Q: A glutamate on a target loop makes the only salt bridge with this starting nanobody. The target is a putative D-mannonate oxidoreductase from Enterobacteriaceae.

Target sequence: MQNTLLTAKATLPGYDRNKLVPRIVHLGFGAFHRAHQAVYADILAAEHGSDWGYTEVNLIGGEQQIADLNHQDKLYTVAEMSADAWTARVVGVVKQALHAQVDGLETVLEAMCEPQVAIISLTITEKGYCHSPATGELMLDTR

Starting nanobody: DVQLVESGGGLVQPGGSLRLSCAASESIEGIYSLAWYRQGPGEQRELVAVITRSGSTKYADSVKGRFTISRDNAKNMVYLLMSNLRPEDTAVYYCNRKNFSPWGQGTQVTVSS

Computed backbone of the complex, before any changes:
Amino acid sequence: MQNTLLTAKATLPGYDRNKLVPRIVHLGFGAFHRAHQAVYADILAAEHGSDWGYTEVNLIGGEQQIADLNHQDKLYTVAEMSADAWTARVVGVVKQALHAQVDGLETVLEAMCEPQVAIISLTITEKGYCHSPATGELMLDTR
Amino acid sequence: DVQLVESGGGLVQPGGSLRLSCAASESIEGIYSLAWYRQGPGEQRELVAVITRSGSTKYADSVKGRFTISRDNAKNMVYLLMSNLRPEDTAVYYCNRKNFSPWGQGTQVTVSS
Repeated sequence: MQNTLLTAKATLPGYDRNKLVPRIVHLGFGAFHRAHQAVYADILAAEHGSDWGYTEVNLIGGEQQIADLNHQDKLYTVAEMSADAWTARVVGVVKQALHAQVDGLETVLEAMCEPQVAIISLTITEKGYCHSPATGELMLDTR
Repeated sequence: DVQLVESGGGLVQPGGSLRLSCAASESIEGIYSLAWYRQGPGEQRELVAVITRSGSTKYADSVKGRFTISRDNAKNMVYLLMSNLRPEDTAVYYCNRKNFSPWGQGTQVTVSS
């Protein structure tokens, strides 16, 4: 990975964020999820008319990360590197951001139970097991 | 998804009362927490009051005892009854799901003598 920034160009959300529905609740707002899974959803919203959005949740730790995300209206930037340039994508598919120890575990559990939620996904460690949930709708953040 | 539109703001004298309304475009029965936020001039948006699906409420210390949040699931409405208003309550008021984006246009409340 080159550390030198040759050119920076931001890609702003090209879709109406009001039409997104938080159909996925993701536990563990980590770097892999931010850079890959959520970017994929952002591309689908921008290019294919997807209305699938995220509720992002941290259970333990990362209180400031969630606070920062809320302060910036759930927008965050991912750097995309090519051979000659860096570009930036503003990811706009996050509809809600919660922390269990700040917002309360009850708030998190109820967000997971809302009728529009189709998938519960989570970040697991390399020592964790990949687990398909009973419905097959849980997405795993494998490494 | 459910759209929330705020109304009922206006100019009121200190000590006065005002009721804000939040109309939902669809049923809110499946939405657990609904909240009022406010943003004063040059300030960050702050949580004012929260009501859960079951009707439990929580309030910011600055408004406790003066403001009452309520919800009417049958009418798809959330209300904020504000009493004993003070100049520092002057803000744009927003109705939303807790920590949910994007925000509506809000409704302006101005408390001035």

How do they meet?

A: All structures and binding effects here are computed, not measured. Numbering runs sequentially along each chain, with no antibody scheme. That glutamate is target E114, paired with binder R97. The binder's CDR3 loop, positions 97 to 102, makes most of the contacts, many around target K95 to A97.

Q: What happens with binder mutations F to L at position 100 and P to A at position 102?

A: F100 rests against target P22, K95 and Q96, and P102 against target R17 and N18. The variant is predicted to bind far worse. It has no reliable placement on the target, and the two effects cannot be separated.

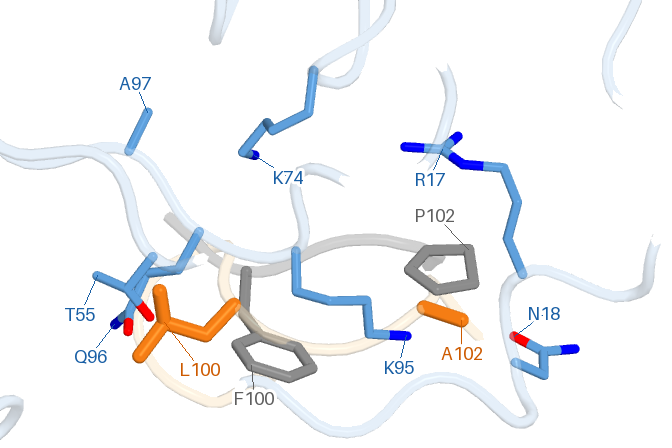
F to L at position 100 and P to A at position 102, old side chains gray and new orange, with target residues including N18, K95 and Q96 in blue. The close-ups each come from a single predicted structure, whose polar contacts are dashed; the text goes by what most predictions agree on, which may be fewer bonds.

Q: And R to V at position 97?

A: R97 makes the salt bridge to target E114. Replacing it is expected to hurt badly. No dependable binding mode emerges, probably because short, uncharged valine cannot pair with the glutamate.

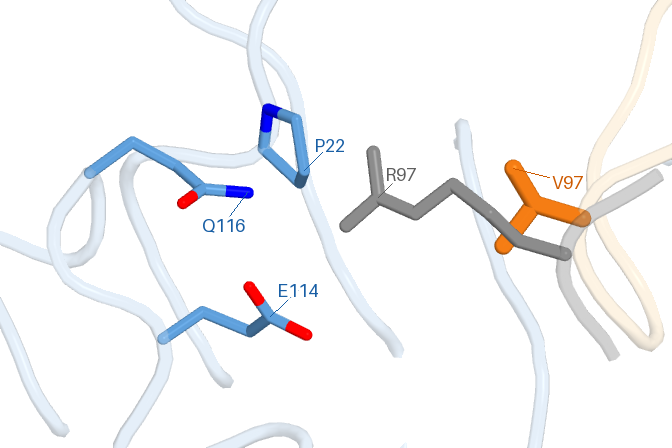
R to V at position 97, with target P22, E114 and Q116.

Q: What about G to H at position 30 with R to K at position 97?

A: G30, in CDR1, grazes target E114 and P115, while R97 pairs with E114. Predicted binding is essentially unchanged, so the starting design remains the current lead. K97 keeps the bridge, suggesting that positive charge is what matters there. H30 finds no lasting contact, and binder D1 and Q3 lose theirs.

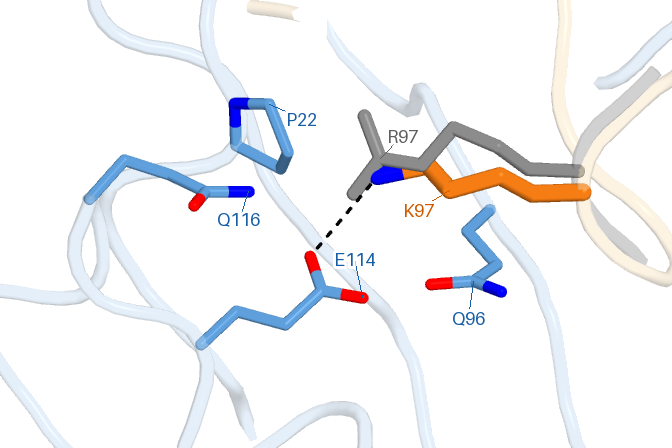
R to K at position 97, with target Q96, E114 and Q116.

Q: How does K to Y at position 98 fare?

A: K98 lies against target D103 and hydrogen-bonds to its backbone, while its own backbone bonds to target Q96. This variant is predicted to bind more tightly and becomes the current lead. Y98 keeps the Q96 bond, fits against target L98, D103 and T107, and hydrogen-bonds to D103. The ring likely covers this partly nonpolar patch better than flexible lysine does.

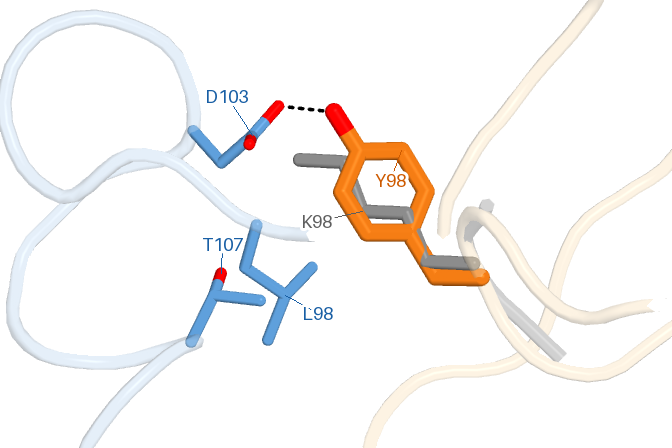
K to Y at position 98, with target L98, D103 and T107.

Q: What about R to S at position 97 and F to R at position 100?

A: R97 pairs with target E114, and F100 contacts target P22, K95 and Q96. The pair is predicted to destabilize the complex severely. No trustworthy arrangement appears, plausibly because both a salt bridge and aromatic packing are removed.

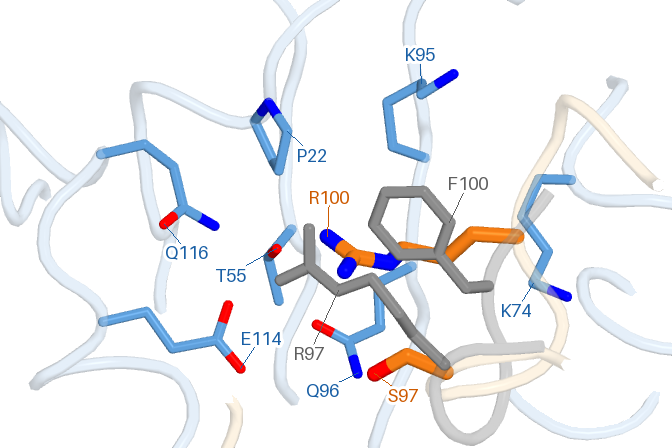
R to S at position 97 and F to R at position 100, with target P22, K95 and E114.

Q: And F to H at position 100 with P to F at position 102?

A: F100 sits on target P22, K95 and Q96, and P102 on target R17 and N18. The variant is predicted to bind much more weakly. Its placement is uncertain. The more polar histidine, the bulkier phenylalanine or both could be responsible.

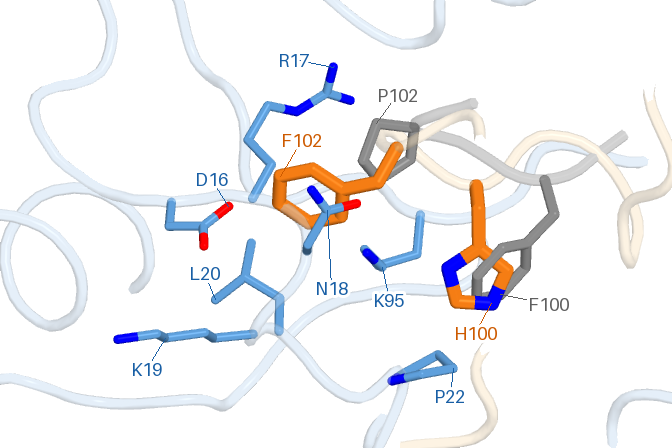
F to H at position 100 and P to F at position 102, with target R17, N18 and P22.

Q: What of R to S at position 97 with F to Y at position 100?

A: R97 supplies the bridge to target E114, and F100 the packing around target P22. These mutations are expected to hurt greatly, and no clear binding mode remains. Tyrosine keeps an aromatic ring, so the lost charge might be explanation enough, but neither mutation is isolated.

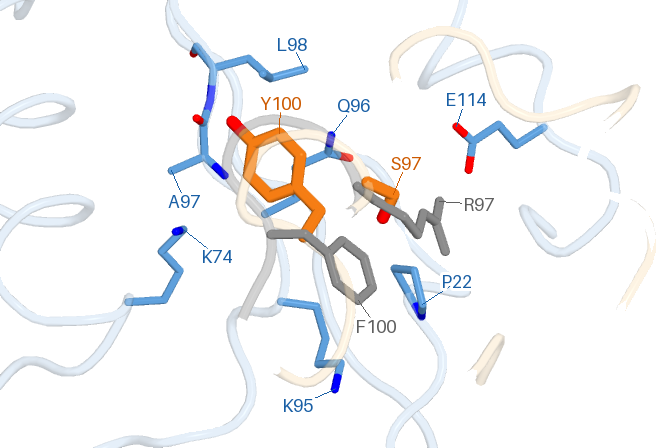
R to S at position 97 and F to Y at position 100, with target P22, Q96 and E114.

Q: What does P to S at position 102 do alone?

A: P102 leans on target R17 and N18. The variant is predicted to bind far worse, with no reliable placement. Proline restricts the backbone, and this version of the binder may depend on that stiffness.

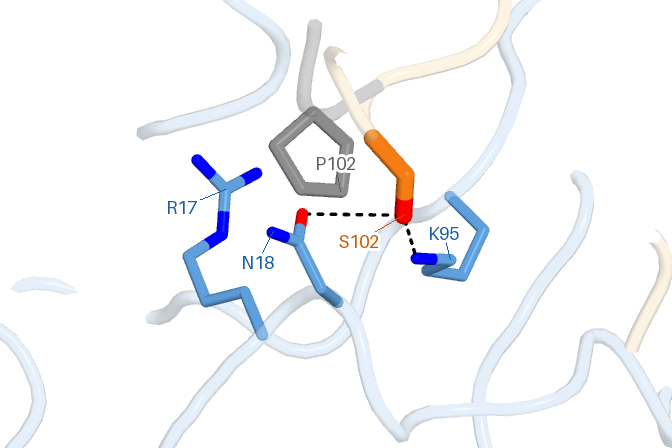
P to S at position 102, with target R17, N18 and K95.

Q: In CDR1, what about Y to E at position 32 and S to P at position 33?

A: In the current lead, Y32 touches target E110 and C113, with a backbone hydrogen bond to E114, and S33 bonds to target E110. The variant is predicted to bind more weakly. E32 lies against target A111 and E114, and P33 against target T107. Repulsion between E32 and target E114 is a likely cost, as is losing the serine's hydrogen bond.

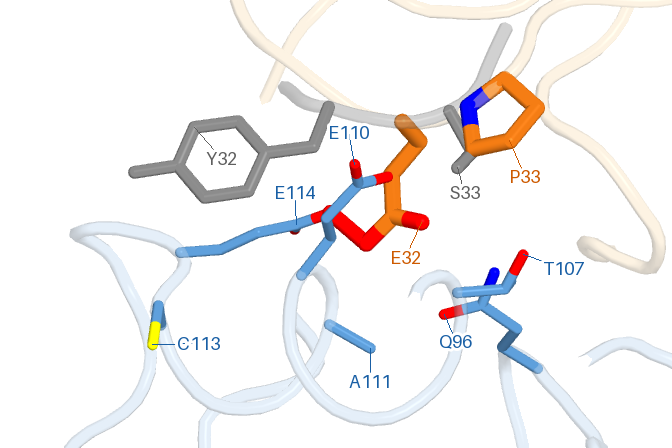
Y to E at position 32 and S to P at position 33, with target T107, E110 and E114.

Q: And Y to R at position 32 with P to I at position 102?

A: Y32 contacts target E110, C113 and E114, while P102 contacts target R17 and N18. Together they are predicted to destabilize the complex greatly. There are no dependable contacts to explain it, though the earlier serine variant makes losing proline a suspect.

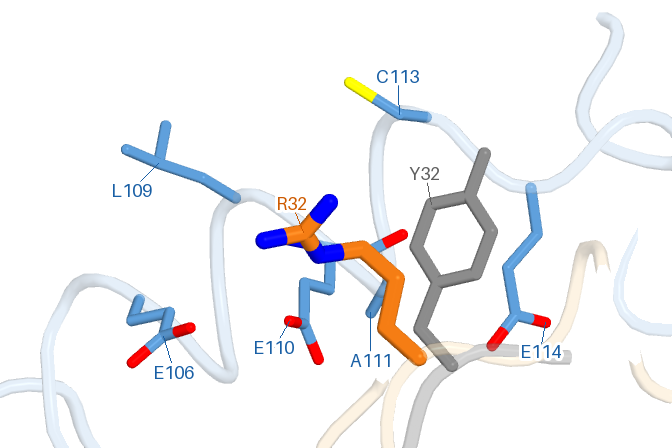
Y to R at position 32, with target E110, C113 and E114.

Q: How about S to N at position 33 and F to S at position 100?

A: S33 hydrogen-bonds to target E110, and F100 covers target P22, K95 and Q96. This variant is predicted to bind much worse, and its position on the target is unresolved. Serine probably cannot replace the ring's packing, although N33 may contribute.

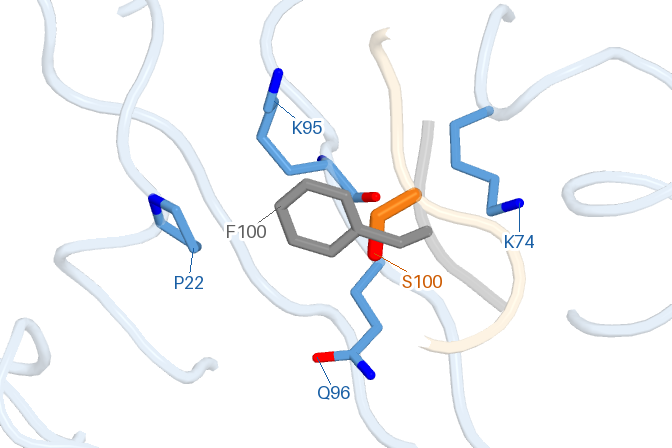
F to S at position 100, with target P22, K95 and Q96.

Q: What follows from G to R at position 30 and Y to A at position 32?

A: G30 only brushes target E114 and P115, while Y32 meets target E110, C113 and E114. The pair is predicted to stabilize the complex, and joins Y98 in the current lead. R30 rests on target P115, and A32 fits against target E110 and E114, keeping the backbone bond. In CDR2, binder R53 gains a backbone hydrogen bond to target E110, and binder S54 bonds to target E106. A smaller residue at 32 may let CDR2 approach this helix, but either mutation could carry the gain.

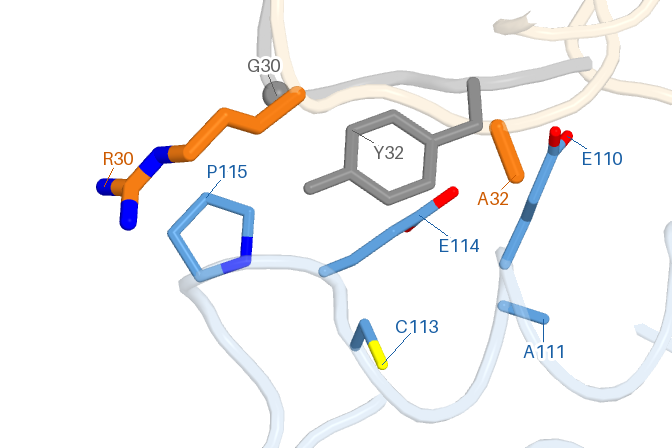
G to R at position 30 and Y to A at position 32, with target E110, E114 and P115.

Q: And S to Q at position 33 with P to G at position 102?

A: S33 now just skims target T107 and E110, and P102 rests on target N18. The combination is expected to hurt. Q33 contacts T107 and bonds to E110, but G102 hardly reaches the target. Both new CDR2 bonds vanish, as does binder N99's contact with target N70. Those losses probably outweigh what glutamine adds.

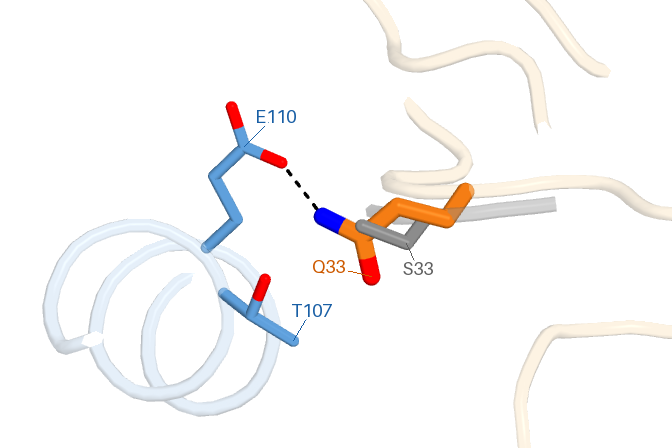
S to Q at position 33, with target T107 and E110.

Q: What about R to W at position 30 with P to S at position 102?

A: R30 lies on target P115, and P102 on target N18. The variant is predicted to bind better and becomes the current lead. W30 stays on P115, and aromatic rings generally pack well against proline. S102 hydrogen-bonds to target N18 and K95. Binder S101 gains packing on K95, although it and binder W103 lose hydrogen bonds. The same serine mutation is strongly unfavorable alone in an earlier lead, so its effect seems to depend on the surrounding design, here including W30 and A32.

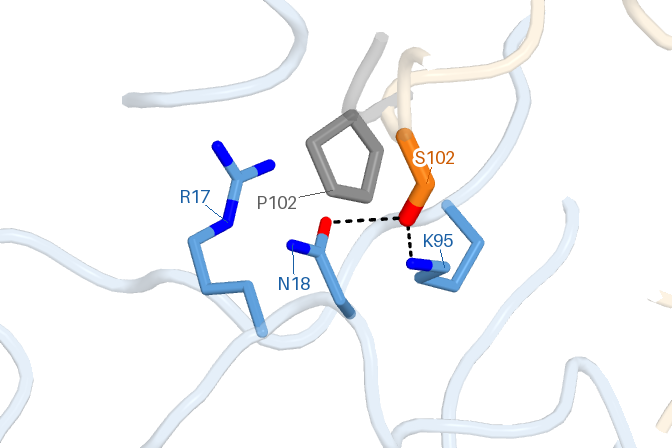
P to S at position 102, with target R17, N18 and K95.

Q: And R to S at position 53?

A: R53 presses against target E110 and bonds to it through its own backbone. The variant is predicted to bind far more weakly. S53 still hydrogen-bonds to E110, but the packing goes, along with binder S54's backbone bond to E110. Binder A32 and D1 also lose packing on target E114 and V21, respectively. Arginine's length and positive charge probably help seat CDR2 on this acidic helix.

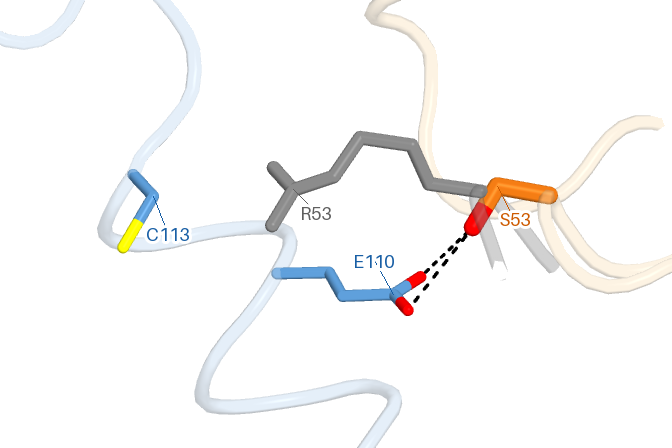
R to S at position 53, with target E110 and C113.

Q: Which design is best overall?

A: It carries G to W at position 30, Y to A at position 32, K to Y at position 98 and P to S at position 102. It is predicted to bind far better than the start, with a confidently modelled interface.

Final sequence: DVQLVESGGGLVQPGGSLRLSCAASESIEWIASLAWYRQGPGEQRELVAVITRSGSTKYADSVKGRFTISRDNAKNMVYLLMSNLRPEDTAVYYCNRYNFSSWGQGTQVTVSS

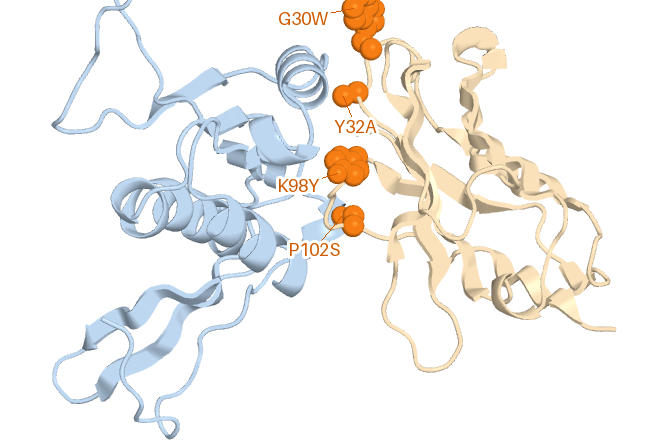
The whole final complex, target pale blue and binder pale orange, with side chains that differ from the start as orange spheres.

Q: What does this target want from a binder?

A: In CDR3, the predictions favor a positive residue at 97 for target E114, tyrosine at 98 against target L98, D103 and T107, and phenylalanine at 100 against target P22, K95 and Q96. Every replacement of F100 comes with another mutation, so that preference is less certain. Binder N99 and S101 add backbone hydrogen bonds to target K74 and K95.

Around the acidic helix, they favor arginine at 53 on target E110, and a small residue at 32 combined with a large one at 30 covering target P115. Serine at 102 is favored only in the design carrying W30 and A32, and proline is otherwise the safer choice. The predictions argue against removing the charge at 97, shortening 53 to serine, or pairing an acidic residue at 32 with proline at 33.